# Editing a nanobody against a WbuC cupin protein

The target was a cupin fold metalloprotein of the WbuC family from Sphingomonadaceae, possibly a single domain of the full protein.

Target sequence: MEAIDRTFLETLGRQAAASPRRRQHFNLHTSYADPCQRLVNYLWHDSYIRPHRHSADPKPETLIALQGQMGCIDFDGNGNVVSVVRFGAGSDCAAIIVEPGEWHTVVALTEAAALLEVKAGPFDPSAAKEPALWAAEEGSDAANVYLARLQALFG

Starting nanobody sequence: EVQLAESGGGLVEPGGSLRLSCAASGRTSGILFIGWGRQAPGKQRELVATILRDGRIVYVDSVKGRFTISRDNAKNTVYLQMNSLKPEDTAVYYCNAESLIGSRASTLSWGQGTQVTVSS

The predicted pose of the binder on its target:
Amino acid sequence: MEAIDRTFLETLGRQAAASPRRRQHFNLHTSYADPCQRLVNYLWHDSYIRPHRHSADPKPETLIALQGQMGCIDFDGNGNVVSVVRFGAGSDCAAIIVEPGEWHTVVALTEAAALLEVKAGPFDPSAAKEPALWAAEEGSDAANVYLARLQALFG
Amino acid sequence: EVQLAESGGGLVEPGGSLRLSCAASGRTSGILFIGWGRQAPGKQRELVATILRDGRIVYVDSVKGRFTISRDNAKNTVYLQMNSLKPEDTAVYYCNAESLIGSRASTLSWGQGTQVTVSS
């Protein structure tokens, strides 16, 4: 038995703090061939995940809050917000399901947050995420402004 | 739907100043945030400054201390005061607004843009 305990999350949080992207994942599966792909993702409040979709390998993704509070945002193809859902600590929602092919992102609403992502395997590394061209690039000057606007949707 | 009309662009020398205006009309009561973006030649349109519904103001680092965004609620107008202008500020400047549609959705609107050129 292996536990995803507070020490595990604290270690991942330190790695996330040192990352330029201000987030860090840890794969719980041992290979791309595993029929159950699972990862833990730890993100700080200033971590910006560019809106994206998974059009080449469309599978539902289940995102389960482990620590803190987050918001999930769905968009149409022009960048209009279709739906927002708050999940995790302090909300009435423990988990969300992102439908195949939806433009989406997740933002932290607390200083830090962690989630468990589950999706069907096998993982195809050639099925790259499709980034939303209407959204600021990660690491760009505009990313912090855009992230603040996304977080304000929950406001 | 929200309509946005920009004005105030022009040609200015390095170190100079310009003040841009954005008049909002239509369904303005649902605006979540309003602000400015810009598109330099050969580059993607990027956000510059925004006023959130709660009054918080956020700027990109490259304009902090030089640009000031403000609004006149009575006129539904947002301003961008641009001081200490540099050649790299040359771009088409666009007003933008995000407005509620229903309880969980919103629509992003952009104006037509106003040209700012900083050159000697």
């Amino acid at each position: 038995m292996e536990a995803i305990d507070r020490t595990f999350l604290e270690t991942l949080g330190r790695q996330a703090a040192a990352s330029p992207r201000r987030r860090q994942h840890f794969n719980l599966h041992t290979s791309y061939a595993d029929p159950c792909q699972r990862l833990v993702n730890y993100l700080w409040h200033d971590s910006y995940i560019r809106p994206h979709r998974h059009s080449a390998d469309p599978k539902p993704e289940t995102l389960i809050a482990l620590q803190g509070q987050m918001g999930c945002i769905d968009f149409d193809g022009n960048g209009n917000v279709v739906s927002v859902v708050r999940f995790g600590a302090g909300s009435d929602c423990a988990a969300i399901i992102v439908e195949p092919g939806e433009w989406h992102t997740v933002v932290a609403l607390t200083e830090a947050a962690a989630l468990l992502e589950v999706k069907a395997g096998p993982f195809d590394p050639s099925a790259a995420k499709e980034p939303a061209l209407w959204a600021a690039e990660e690491g760009s000057d505009a990313a912090n402004v855009y992230l603040a606007r996304l977080q304000a949707l929950f406001g | 739907e929200v309509q946005l009309a920009e004005s105030g662009g022009g040609l200015v020398e390095p170190g100079g100043s310009l003040r841009l205006s954005c008049a909002a009309s239509g369904r303005t009561s649902g605006i979540l945030f309003i602000g400015w973006g810009r598109q330099a030649p050969g580059k993607q349109r990027e956000l510059v400054a925004t006023i959130l519904r709660d009054g918080r103001i956020v700027y990109v680092d490259s304009v902090k201390g030089r640009f000031t965004i403000s609004r006149d609620n009575a006129k539904n107008t947002v301003y961008l005061q641009m001081n200490s202008l540099k050649p790299e500020d040359t771009a088409v400047y666009y007003c933008n607004a995000e407005s509620l549609i229903g309880s969980r959705a919103s629509t992003l609107s952009w104006g037509q843009g106003t040209q700012v050129t900083v050159s000697s």

Every effect described here rests on how a structure prediction model scored the interface, so structures and outcomes alike were computed, not measured. Residues are numbered sequentially along each chain, not by an antibody scheme.

The site had a helical part and a strand part. Binder F33 in CDR1, L47 in the framework, and T50 and L52 in CDR2 surrounded the target's helical residue R149, which also formed a hydrogen bond with N96 in CDR3. Binder V58 and V60 lay against target V145, while binder D61 and S62 met the target's loop residue D141. Farther along CDR3, A105, S106 and L108 contacted the target strand from N80 to V82.

A script chose the edits, and each candidate was built from the running best and compared with it.

## F33L/Y59H

The candidate F33L/Y59H ranked worse than the starting design. In CDR1, F33 had rested against target R149 and L153, whereas Y59 in CDR2 only grazed target V145. The edited binder could not be placed reliably. Losing the broad ring at position 33 was a plausible cause, although the two edits were not separated.

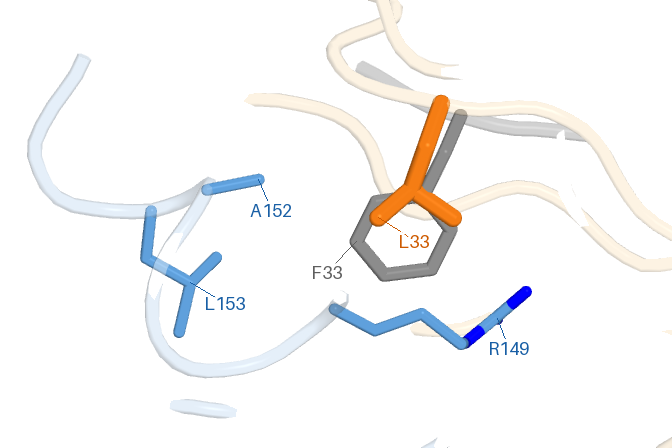
Binder edit F33L is shown beside target R149, A152 and L153, with the old side chain gray, the new one orange and target residues blue. Each close-up shows one of several predicted models, with close polar atoms joined by dashes; some don't hold up in repeat predictions, and the text doesn't count them.

## L32V/L52F

L32V/L52F was predicted to boost binding greatly and became the running best. In CDR2, L52 had contacted only target R149, but F52 covered A148, R149 and A152. In CDR1, V32 settled against target A152, where L32 had merely brushed L153. Elsewhere, binder T50 gained a hydrogen bond to target R149, binder E98 reached target L153, and binder R104 paired its backbone with that of target V84.

Alanines leave room on a helix surface, and a flat ring may have filled it better than leucine. Either edit, however, could have contributed to the gain.

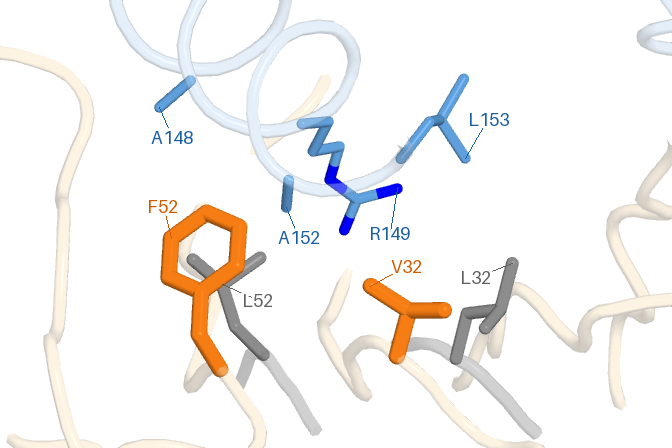
Binder edits L52F and L32V are shown with target A148, R149, A152 and L153.

## G30S

G30S, in CDR1, was superior by the score and was carried forward. Neither glycine nor serine kept a steady contact with the target, though T107 in CDR3 gained a hydrogen bond to target N80. Serine restricts the backbone more than glycine and may have steadied the loop, but no contact at position 30 explained the result.

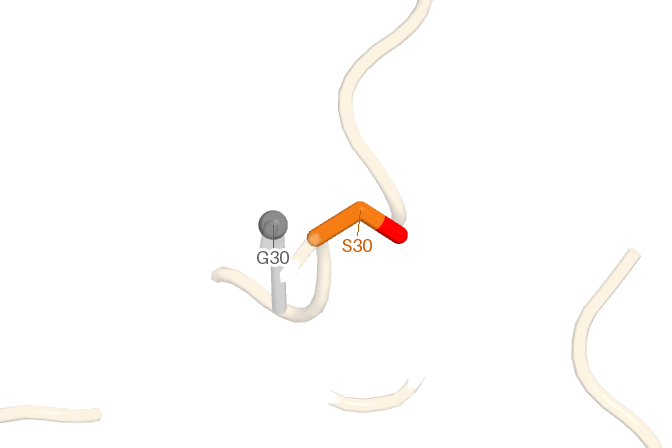
Binder edit G30S is shown, with no target residue near enough to draw.

## F33Y/F52L

F33Y/F52L was predicted to be harmful. Binder Y33 still lay against target R149, but L52 held only A148, giving up R149 and A152. Neighboring contacts shifted along the helix, and binder T107 lost its bond to target N80. Reduced coverage of the helix was a reasonable explanation, though the added hydroxyl at position 33 may also have mattered.

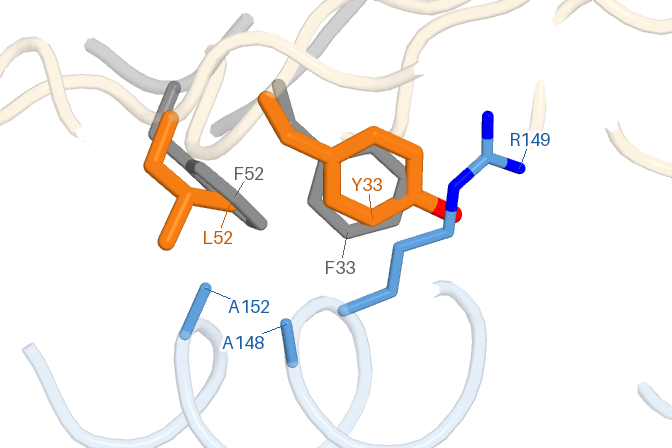
Binder edits F52L and F33Y are shown with target A148, R149 and A152.

## F52L/T107Y

The pair F52L/T107Y ranked far worse than the running best. It removed the CDR2 ring that covered target A148, R149 and A152, and put a bulky side chain where a small CDR3 threonine had bonded to target N80. No dependable arrangement of the complex emerged, and the cost could not be divided between the edits.

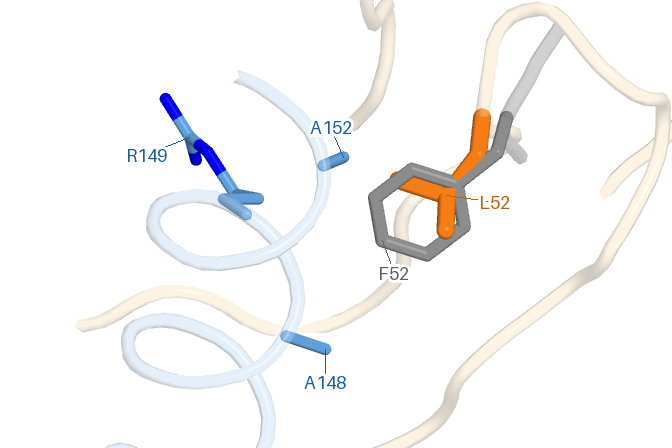
Binder edit F52L is shown with target A148, R149 and A152.

## T107R

On its own, T107R was predicted to be harmless, ranking about level with the running best, which stayed unchanged. Threonine's hydrogen bond to target N80 gave way to a glancing contact from arginine. This suggested that the bond contributed little.

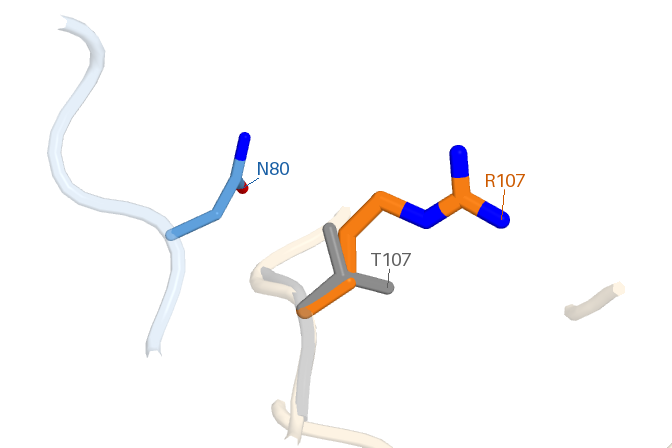
Binder edit T107R is shown beside target N80.

## R104K/T107V

R104K/T107V, both in CDR3, was inferior by the score. K104 preserved the backbone hydrogen bond with target V84, while V107, lacking a hydroxyl, hardly reached target N80. Binder V60 also lost contact with target V145. Since T107R had given up the N80 bond without penalty, that loss alone was an unlikely explanation.

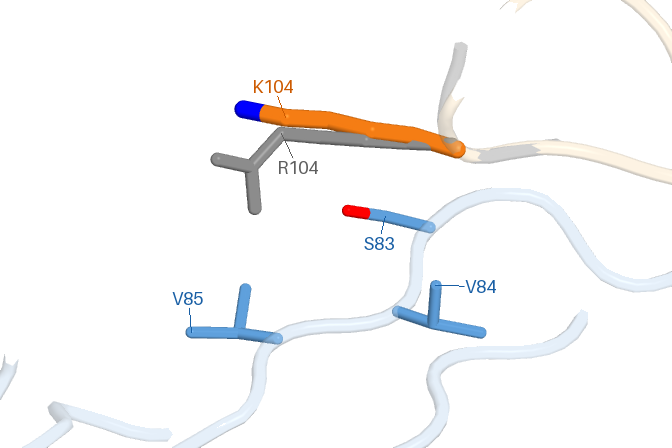
Binder edit R104K is shown with target S83, V84 and V85.

## T50W/R104Q

T50W/R104Q was predicted to destabilize the complex severely. T50 in CDR2 had both touched and hydrogen-bonded to target R149, and R104 had paired with the backbone of target V84. The candidate's position on the target was uncertain. Tryptophan may have been too large for the enclosed space around R149, but its effect was not isolated.

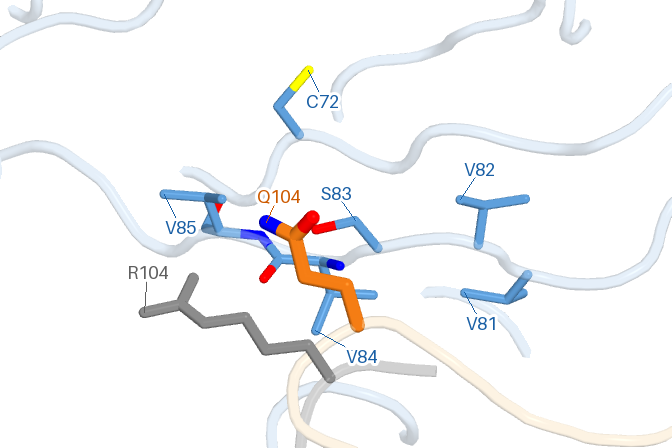
Binder edit R104Q, laid onto the earlier design's pose, is shown with target C72 and V81 through V85.

## F52L/A105S

With F52L/A105S, the design ranked far worse. Binder L52 kept target A148 and A152 but no longer reached R149, and binder V58 lost A148. In CDR3, S105 still touched target V82, now setting a polar hydroxyl near a nonpolar side chain. Both changes could have hurt. Every candidate that restored L52 had fallen behind, which supported the ring's value, although each carried a second edit.

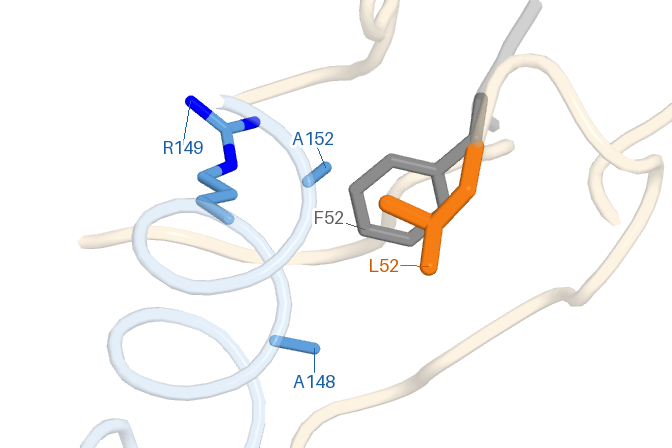
Binder edit F52L is shown against target A148, R149 and A152.

## R104L/S106Y

R104L/S106Y was predicted to diminish binding sharply. These CDR3 residues had formed backbone hydrogen bonds with target V84 and V81, respectively, much as neighboring strands do in a sheet. The edited binder had no trustworthy placement. Such bonds do not use side chains directly, but the new side chains may have disturbed the loop's shape or fit.

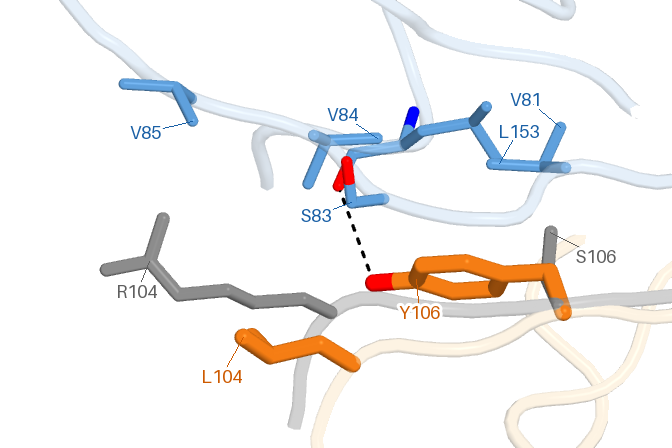
Binder edits S106Y and R104L are shown with target V81, S83, V84, V85 and L153.

## R104Y/S106N

At the same positions, R104Y/S106N was far inferior by the score. The modelled complex was too uncertain to show whether the pairing with target V84 and V81 survived. Keeping position 106 polar was not enough in this combination, though tyrosine at 104 could equally have been responsible.

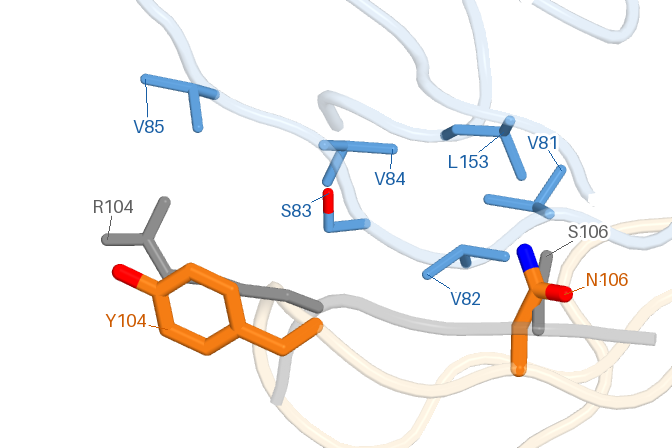
Binder edits R104Y and S106N are shown with target V81 through V85 and L153.

## V32L/G35V

The CDR1 pair V32L/G35V was predicted to be very harmful. V32 had rested on target A152, and G35 had lain just within reach of target R149. The new contacts could not be established. Glycine often occupies places with no room for a side chain, so valine at 35 may have crowded the residues around R149.

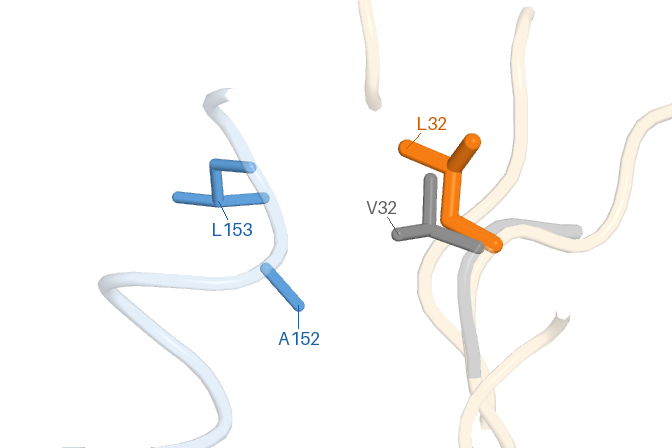
Binder edit V32L, laid onto the earlier design's pose, is shown with target A152 and L153.

## V32L/S103P

V32L/S103P was predicted to stabilize the complex, and both edits entered the running best. The restored L32 traded contact with target A152 for a light touch on L153, while binder F33 picked up A152. Position 103 in CDR3 had no lasting target contact as either serine or proline.

Proline may have helped hold the adjacent residues in shape for strand pairing, though it was not tested alone. The result also pointed to G35V as the likelier problem in the previous candidate.

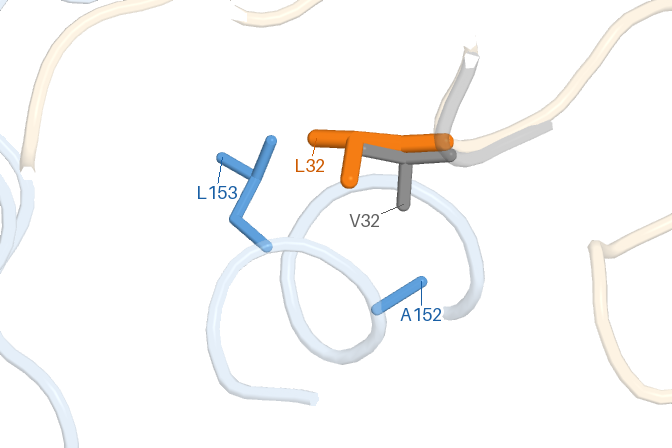
Binder edit V32L is shown with target A152 and L153.

## L32E/F33N

L32E/F33N ranked far worse than the new running best. L32 had only skimmed target L153, but F33 had covered R149 and A152. With both CDR1 residues made polar, the binder found no convincing position. Loss of nonpolar surface against the helix was a likely reason.

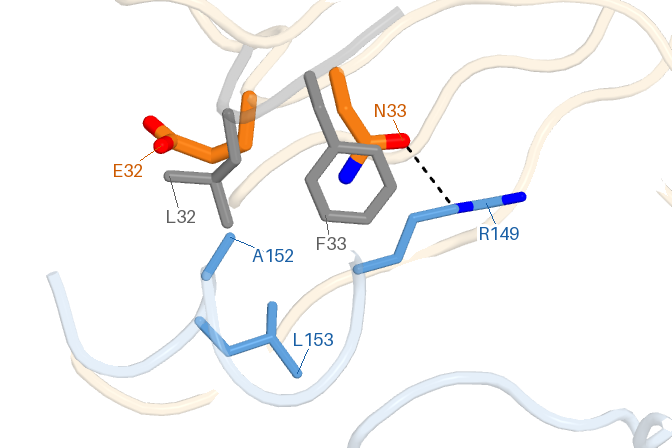
Binder edits F33N and L32E are shown with target R149, A152 and L153.

## F33D

The single edit F33D was predicted to diminish binding greatly. Aspartate could in principle pair with target R149, yet no reliable complex was obtained. The ring's contact with R149 and A152 apparently mattered more than an opposite charge. Arginine offers a hydrocarbon stem and a flat charged head, both good partners for an aromatic ring.

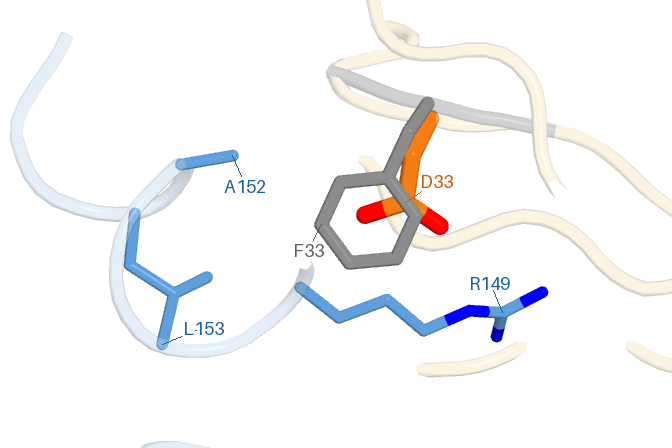
Binder edit F33D, laid onto the earlier design's pose, is shown with target R149, A152 and L153.

## N96E

N96E, in CDR3, was predicted to destabilize the complex. Its hydrogen bond to target R149 became a salt bridge, but binder L47 and T50 lost their packing against R149, and binder F33 lost A152. New contacts from binder L32 to target L153 and from binder L47 to target A142 did not compensate. The longer, charged side chain seemed to gain its salt bridge at the expense of the surrounding fit.

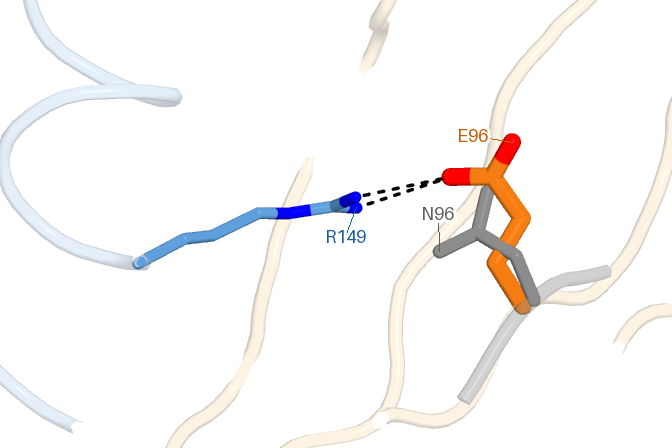
Binder edit N96E is shown beside target R149.

## L32I/S106Y

By the score, L32I/S106Y was far inferior. Position 32 remained marginal, brushing target A152 instead of L153. Binder Y106 lay against target V81, V84 and L153, but serine's backbone bond to V81 was gone, as was the bond from binder T107 to target N80. The large ring may have pushed CDR3 out of alignment with the strand, although isoleucine's share was unknown.

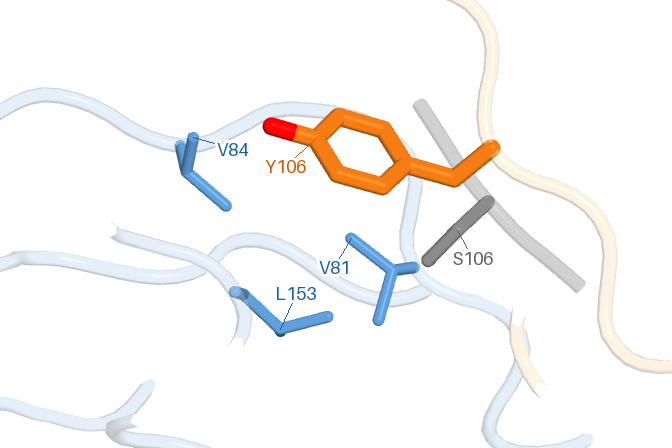
Binder edit S106Y is shown with target V81, V84 and L153.

## F33L/S106G

F33L/S106G was predicted to be strongly harmful. F33 had covered target R149 and A152, and S106 had paired with target V81, but the candidate's own contacts were unresolved. Leucine may have covered the helix less well while glycine loosened CDR3, disturbing both parts of the interface.

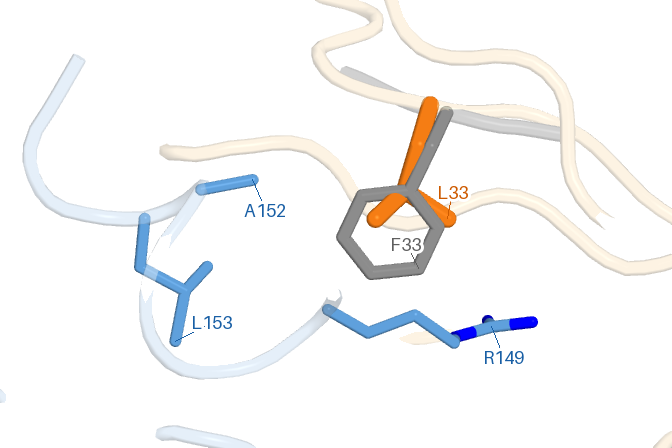
Binder edit F33L is shown with target R149, A152 and L153.

## The final design and what the target wants

The overall best was the candidate produced by V32L/S103P. Because position 32 had returned to leucine, it differed from the start by G30S/L52F/S103P. It ranked far better than the starting design, and its interface was predicted with confidence.

Final nanobody sequence: EVQLAESGGGLVEPGGSLRLSCAASGRTSSILFIGWGRQAPGKQRELVATIFRDGRIVYVDSVKGRFTISRDNAKNTVYLQMNSLKPEDTAVYYCNAESLIGPRASTLSWGQGTQVTVSS

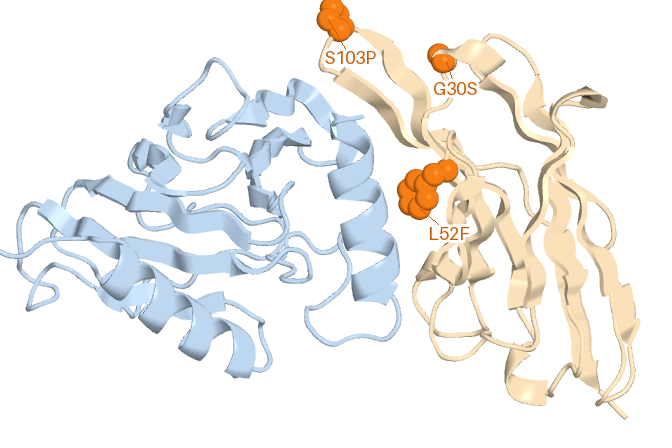
The final complex is shown with the target pale blue, the binder pale orange and the side chains that differ from the start as orange spheres.

On the helix, the predictions favored a close fit around target R149. That meant phenylalanines at binder positions 33 and 52, both also reaching target A152, with nonpolar L47 alongside and compact, neutral hydrogen-bonding residues at 50 and 96. Binder V58 and V60 covered target V145, binder D61 and S62 bonded to target D141, and binder E98 touched target L153, but these positions, like 47, were never edited.

On the strand, the predictions favored keeping binder R104, A105 and S106, with backbone bonds to target V84 and V81 flanking a small nonpolar contact with V82. Binder position 107 tolerated arginine. Away from direct contact, serine was favored at binder position 30, as was proline at 103 together with leucine at 32, perhaps through loop shape.

The predictions argued against placing acidic residues at binder positions 33 or 96, despite the nearby target arginine. With less certainty, because the edits came in pairs, they also disfavored losing the ring at 52, adding bulk at 35, 50 or 106, and replacing R104. Overall, they favored preserving the packing around target R149 and the backbone pairing of CDR3 over adding a salt bridge or a larger side chain that disturbed them.